# A nanobody against the ATP synthase epsilon chain

The target was the epsilon chain of ATP synthase from Bacillota, a small subunit of the enzyme's central stalk. Its site was a surface of beta strands and adjoining loops, with hydrophobic residues lying among polar and charged ones.

Target sequence: MPEKPQTKRIWLEVVTPSKLELRKEVEYVVVPTIDGIIGILPGHIRLMTPLATGVLRYKIDNQDYYMAVSEGYLEVTPHKVIVLAEAADLPEEIDVQQALAEKRKAEAEMYKPFSQNMEIALSRAISKLEVARKTGQKIE

Starting nanobody (VHH, 113 residues): EVQLVESGGGVVQPGGSLRLSCVASRITFSDEFMAWYRQTPGNQRDWLATISGSGAALYADSVKGRFTVSRDNAKNTVYLQMNSLRPEDTALYYCRDLTDEYWGQGTLVTVSS

The predicted pose of the binder on its target:
């Protein structure tokens, strides 16, 4: 039987103001953008677009990985995916109780719809909770 | 060993401009994420701007529209063009290599009337 071809890979780099959060070769990346969630495979054409708050997913050796990202920019070349995010949280960096408190605070203030910051804060909290849920943390 | 050397600081009047430079040594500069920060006495360093190897940039809201980060990869140099300076911009300005977490020694900017 023929051997399966090797899976092509693309570099994923996630950078925040404070540090380089992630630099890994991955099989693909799924990224939240202002135009929707997009999937990026090796060899993707050049693209630069605003990042939306949400969950970033990537795959290495047939296993999915997750992190929460906040607003910023996505830059794609055929060899590299660069995520410039105002904030990014790996699963081990997420405090579930704090994320729940942030969610409740943002929900309480949605009756006063003056602030884009409250909708972003809610999206960030939800994204952190979804990453925690996807990686096996207990959420009450 | 990576060394980052900032320069271009000085004293300017409000509304003035300065251009800061940061020269890096002993790195593959074209792959590095570079950033500018500033610090006032007794406070933590505040992030200002980040630039990717290809020139994509992200700015803090406090400086957006007034500050511009750029780079010259052939000279291993990143720049911060600061316009419309205000007294609250008075600080020690640092260049940082986010990829390997190296810092420069800082260059002082004083904005006073």
């Amino acid at each position: 039987m023929p051997e399966k071809p090797q899976t092509k890979r693309i570099w994923l780099e996630v950078v925040t103001p404070s540090k380089l959060e992630l630099r890994k070769e991955v099989e693909y990346v799924v990224v939240p953008t202002i135009d929707g969630i997009i999937g990026i495979l090796p060899g993707h054409i050049r693209l630069m677009t605003p990042l939306a708050t949400g969950v970033l997913r990537y795959k290495i050796d047939n296993q999915d990985y997750y992190m929460a990202v906040s607003e910023g920019y996505l830059e794609v070349t055929p060899h590299k995916v660069i995520v410039l995010a105002e904030a990014a949280d790996l699963p081990e960096e997420i405090d579930v109780q704090q994320a729940l408190a942030e969610k409740r605070k943002a929900e309480a203030e949605m009756y006063k719809p003056f602030s884009q910051n409250m909708e972003i804060a809610l999206s960030r909290a939800i994204s952190k909770l979804e990453v925690a849920r996807k990686t096996g943390q207990k959420i009450e | 060993e990576v060394q980052l050397v900032e320069s271009g600081g000085g004293v300017v009047q409000p509304g003035g401009s300065l251009r800061l430079s940061c020269v890096a040594s002993r790195i593959t500069f074209s792959d590095e994420f570079m950033a500018w920060y500033r610090q006032t006495p007794g406070n933590q360093r505040d992030w200002l701007a980040t630039i990717s190897g290809s020139g994509a940039a992200l700015y803090a809201d406090s400086v957006k529209g007034r500050f511009t980060v750029s780079r010259d990869n052939a000279k291993n140099t990143v720049y911060l063009q600061m316009n419309s300076l205000r007294p609250e911009d008075t600080a020690l300005y640092y260049c940082r290599d986010l990829t390997d977490e190296y810092w420069g020694q800082g260059t002082l900017v004083t904005v006073s009337s």

All structures and effects on binding described here were computed, and none was measured. Numbering runs sequentially along each chain rather than following an antibody scheme.

In the starting model, binder F33 in CDR1 rested on the target's strands, while framework residues Y37 and W47 met target P17. CDR2 reached target M48, Y73 and E75, and CDR3 reached target S18. Each trial made one swap in the reference, meaning the best design so far, and was compared with it.

## CDR1 and CDR2 on the strands

Trial 1 swapped L to T at position 58 in CDR2, and the variant ranked worse than the reference. The leucine had rested against the ring of target Y73. The variant could not be placed reliably, so its contacts were unknown, but a shorter, more polar side chain plausibly covered that surface less well. L58 stayed.

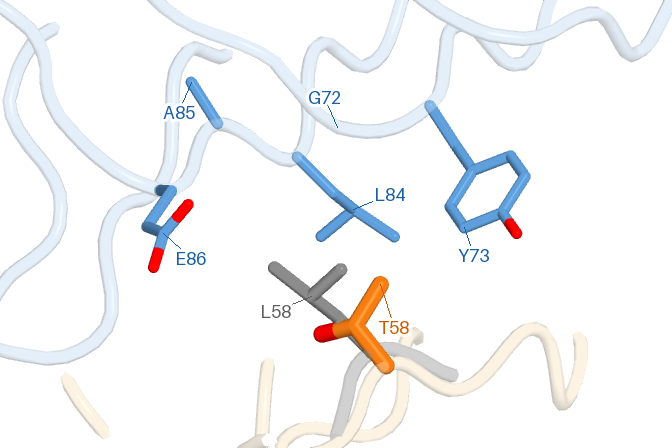
L to T at position 58, laid onto the earlier design's pose near target Y73 and L84, with the old side chain gray, the new one orange and target residues blue. Each close-up shows one of several predicted models, with close polar atoms joined by dashes; the discussion ignores those that don't recur across predictions.

In trial 2, F to W at position 33 in CDR1 was disfavored by the calculation. Phenylalanine had lain across target E13, V15, I82 and L84, a mostly aliphatic patch. No dependable arrangement emerged with tryptophan, so crowding by its larger ring was only a possible explanation. The swap was dropped.

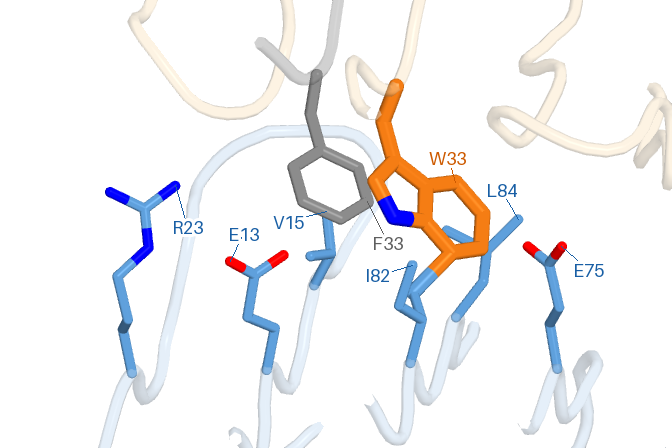
F to W at position 33, with target E13, V15, I82 and L84.

Trial 3, L to G at position 58, also ranked lower and was discarded. Glycine had no side chain to replace leucine against target Y73, and the binding geometry became uncertain. Together with the threonine result, this suggested that the position needed a sizable nonpolar group, although added backbone flexibility may also have mattered.

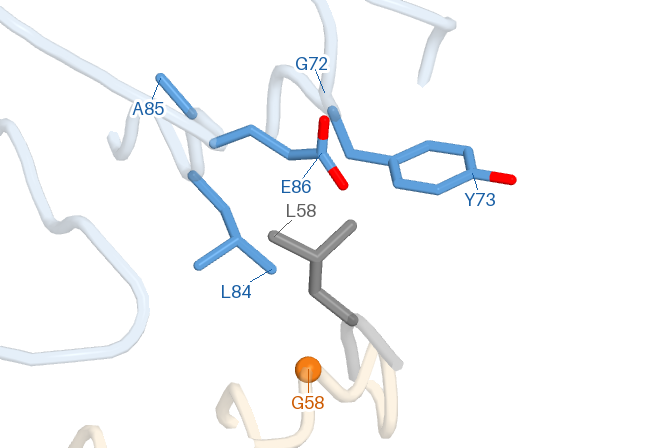
L to G at position 58, near target G72, Y73, L84 and A85.

## CDR3 at the target's loop

Swapping R to L at position 96 in CDR3, in trial 4, was predicted to destabilize the complex. Arginine had formed a hydrogen bond to the backbone of target S18. The variant's placement was too uncertain to interpret, but a leucine side chain cannot donate such a bond, which offered a likely reason. The reference kept R96.

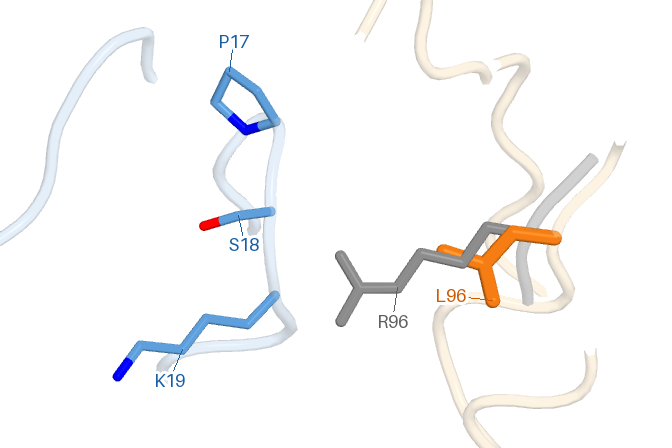
R to L at position 96, beside target P17, S18 and K19.

## The patch around target V15 and L84

Trial 5 swapped F to V at position 33, and the design ranked better. Where phenylalanine had spread over target E13, V15, I82 and L84, valine rested only on V15, so the extent of contact did not explain the gain. Read alongside the tryptophan result, it suggested that a compact hydrophobic residue fitted this patch more comfortably than an aromatic ring. V33 was carried into the new reference.

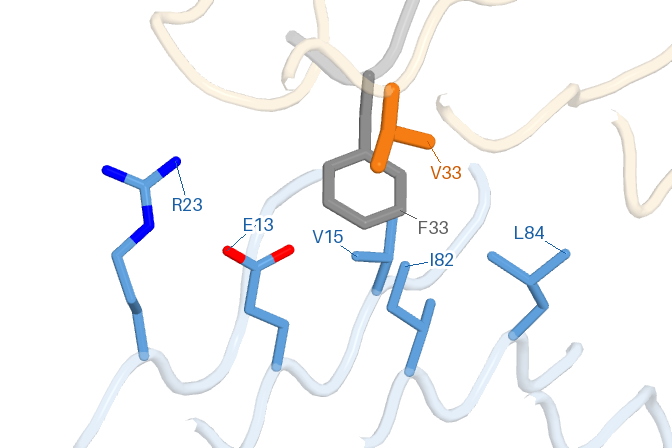
F to V at position 33, facing target E13, V15, I82 and L84.

With T to R at position 50 in CDR2, trial 6 ranked far worse. Threonine had sat against target L84, whereas the arginine variant yielded no trustworthy model of the complex. A long, charged side chain was probably hard to accommodate there, since burying a charge against a nonpolar surface is costly. T50 was retained.

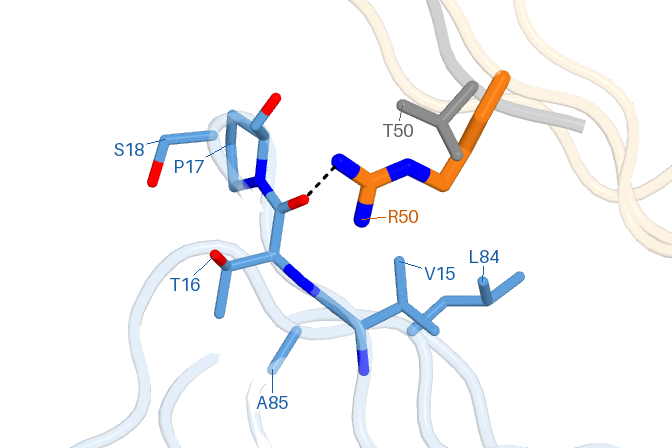
T to R at position 50, with target V15, P17 and L84.

## CDR2 beside target E75 and Y73

In trial 7, S to H at position 54 was predicted to stabilize the complex. Serine had touched target E75 and hydrogen bonded to it. Histidine preserved both interactions and added a hydrogen bond to target R46, while its backbone also bonded to E75. Elsewhere, binder L98 gained contact with target K19.

Histidine reaches farther than serine and can donate and accept hydrogen bonds at separate ring nitrogens, which may have suited these oppositely charged neighbors. H54 joined V33 in the reference.

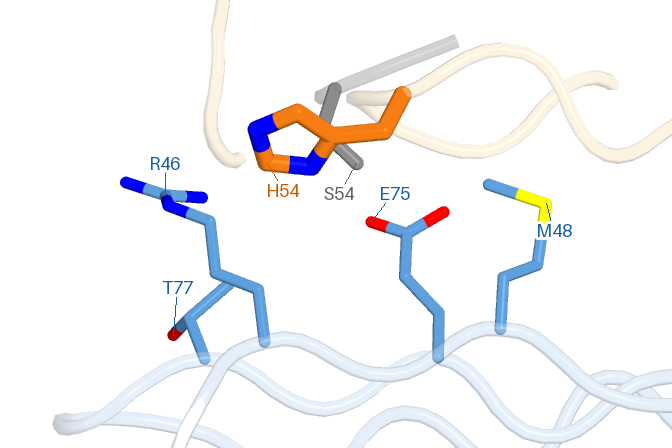
S to H at position 54, with target R46, M48, E75 and T77.

Trial 8 swapped A to L at position 56 and was strongly disfavored by the calculation. Alanine already nestled against target M48 and Y73. Leucine met the same residues and found no new partner, while binder L98 lost its contact with target K19. The extra bulk may have shifted the nanobody on the target, even though its hydrophobic character matched the surroundings. A56 stayed.

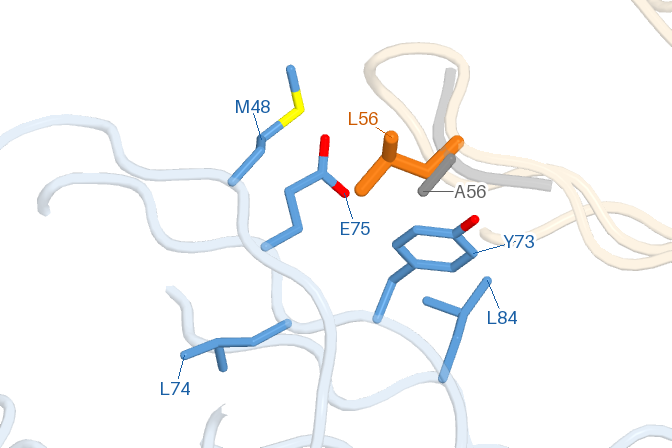
A to L at position 56, next to target M48 and Y73.

## CDR3 along the charged edge

T to E at position 99, in trial 9, ranked below the reference. The backbone hydrogen bond from this position to target R23 survived, and glutamate added salt bridges to target R23 and K80. However, it also brought a negative charge close to target E13. Binder D100 lost its own salt bridge to R23, and binder L98 came away from target K19. Repulsion and the displaced contacts apparently outweighed the new ion pairs, and the swap was not kept.

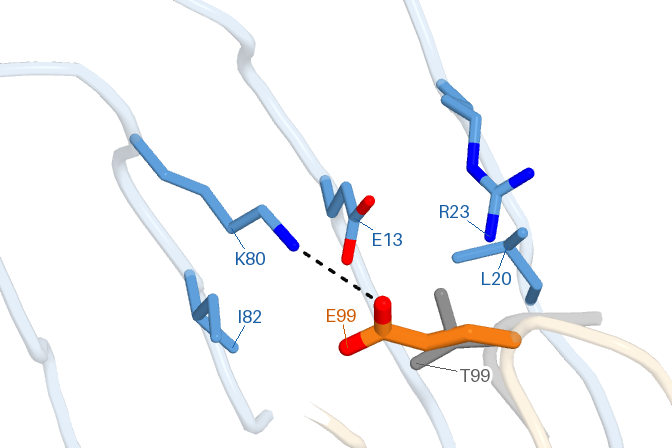
T to E at position 99, among target E13, R23 and K80.

The calculation disfavored trial 10, L to F at position 98. Both side chains lay against target V15 and K19. The backbone of binder D31 gained a hydrogen bond to target K80, but binder R96 lost its bond to the backbone of target S18. The larger, stiffer ring may have nudged CDR3 enough to trade a valuable interaction for a lesser one. L98 remained.

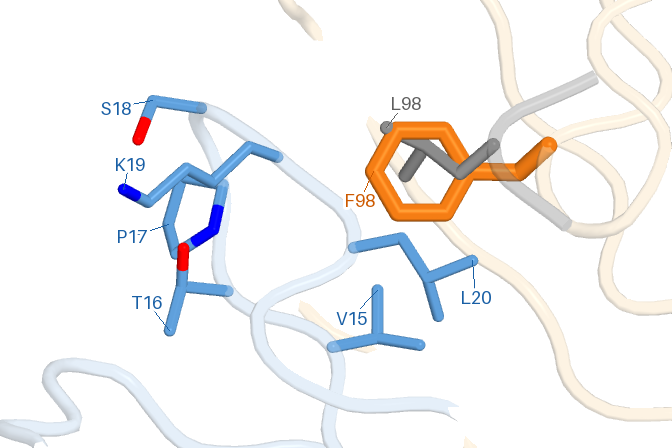
L to F at position 98, near target V15, S18 and K19.

## The CDR2 stretch facing target Y73

Trial 11 swapped A to T at position 57, and the variant ranked higher. Both residues merely brushed target Y73 and L84, and neighboring binder L58 lost its contact with Y73, so the contacts did not account for the improvement. Threonine's preference for extended backbone conformations might have helped shape this stretch, but that was conjecture. The reference now carried V33, H54 and T57.

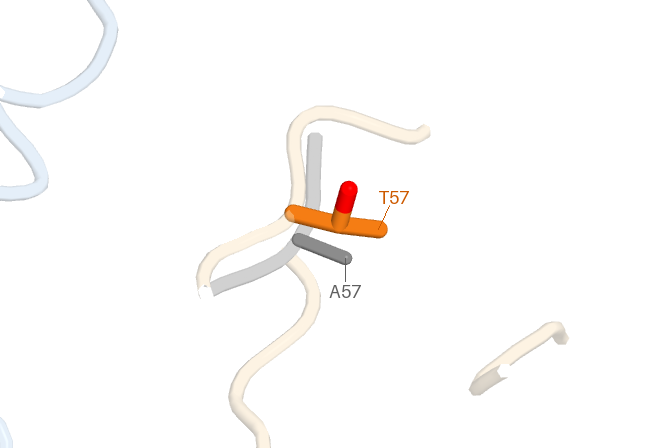
A to T at position 57, with no target residue near enough to be drawn.

Trial 12 repeated A to L at position 56 in this updated reference, and it ranked far lower. Alanine had touched both target M48 and Y73, whereas leucine held only Y73. Binder V33 also separated from target V15, and binder T50 from target L84. In both backgrounds, then, leucine cost contacts elsewhere, which supported the inference that this space was too tight for it. Alanine was kept.

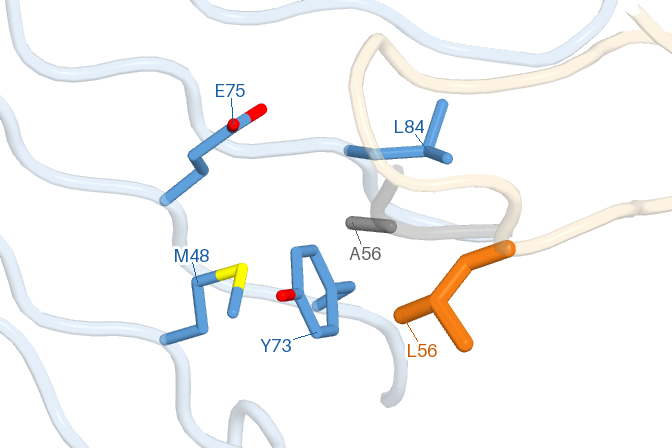
A to L at position 56, with target M48, Y73, E75 and L84.

## CDR3 and the backbone of target S18

In trial 13, R to Q at position 96 was predicted to destabilize the complex greatly. Arginine's hydrogen bond to the backbone of target S18 disappeared, and glutamine found no lasting partner on the target. Binder A56 also lost contact with target M48. Glutamine can donate hydrogen bonds, but it is shorter and uncharged, so polarity alone seemed insufficient. The reference was unchanged.

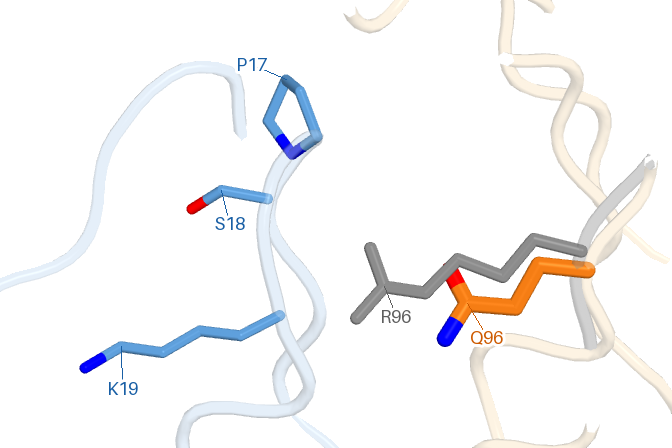
R to Q at position 96, beside target P17, S18 and K19.

R to F at position 96 followed in trial 14 and ranked far worse as well. The ring made no persistent contact with the target and could not replace the bond to target S18. With aliphatic, neutral polar and aromatic replacements all disfavored, the position appeared to depend on arginine's long reach and charged donor group. R96 stayed in place.

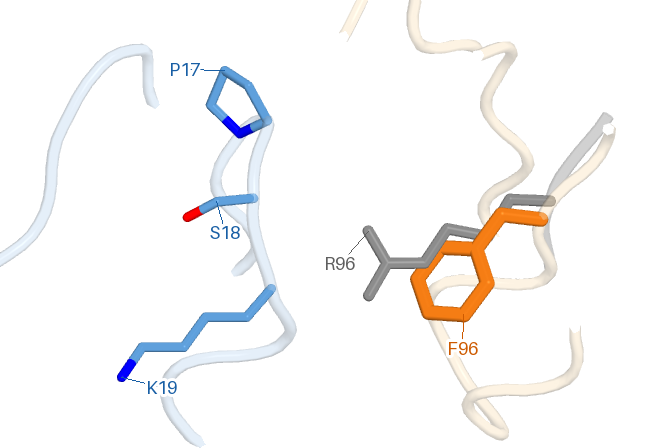
R to F at position 96, with target P17, S18 and K19.

## CDR2 over target I82 and L84

Trial 15, G to P at position 53, was favored by the calculation. Glycine had only grazed target E75, while the proline ring settled against target I82. Proline thus supplied nonpolar surface at the edge of the hydrophobic patch, and its restricted backbone may also have held CDR2 in a suitable shape. The trial could not separate these effects. P53 entered the reference.

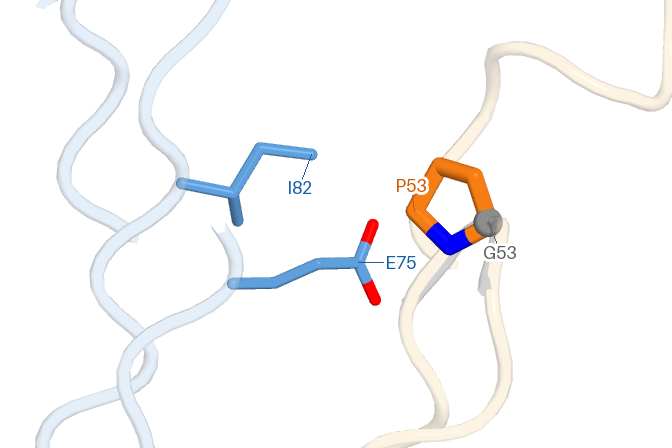
G to P at position 53, near target E75 and I82.

Trial 16 swapped L to N at position 58, and the design ranked far lower. By this stage the leucine lay against target G72, L84 and A85. Asparagine gave up those contacts for a glancing approach to target E86, and binder S52 lost its contact with target L84. Because asparagine is fairly close to leucine in size, the result pointed to a need for hydrophobic character, consistent with the threonine and glycine trials. L58 was retained.

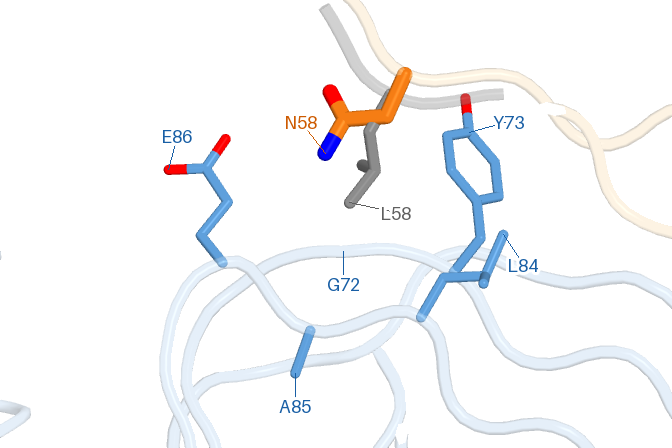
L to N at position 58, with target G72, L84, A85 and E86.

## The interface as a whole

The best design was the one from trial 15. It combined F to V at position 33, G to P at position 53, S to H at position 54 and A to T at position 57. It ranked far better than the starting nanobody, and its interface was predicted with confidence.

Final sequence: EVQLVESGGGVVQPGGSLRLSCVASRITFSDEVMAWYRQTPGNQRDWLATISPHGATLYADSVKGRFTVSRDNAKNTVYLQMNSLRPEDTALYYCRDLTDEYWGQGTLVTVSS

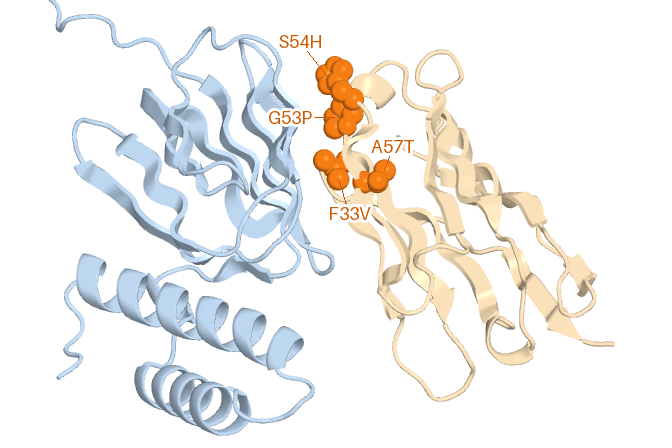
The whole final complex, with the target pale blue, the binder pale orange and the side chains that differ from the start as orange spheres.

On the target's strands, the predictions favored small to medium side chains with nonpolar surface. Binder V33 covered target V15, I82 and L84 in the final model, flanked by binder T50 on L84 and binder P53 on I82. A small alanine at binder position 56 suited target M48 and Y73, and leucine at position 58 suited target G72, L84 and A85. Threonine was preferred to alanine at position 57, for reasons the contacts left open.

Around this patch, the favored design relied on well-placed polar groups. Binder R96, which outranked every replacement tried, bonded to the backbone of target S18. Binder S52 and H54 bonded to target E75, although the histidine's bond to target R46 was absent from the final model. The backbone of binder T99 and the charge of binder D100 engaged target R23, while binder L98 lay on target V15 and K19. Framework Y37 and W47 still held target P17, but neither was varied.

The predictions argued against aromatic rings at binder positions 33 and 98, extra bulk at 56, a long charged residue at 50, glycine or polar residues at 58, and a negative charge at 99 near target E13. Overall, they favored a close hydrophobic fit that left the surrounding hydrogen bonds and salt bridge intact.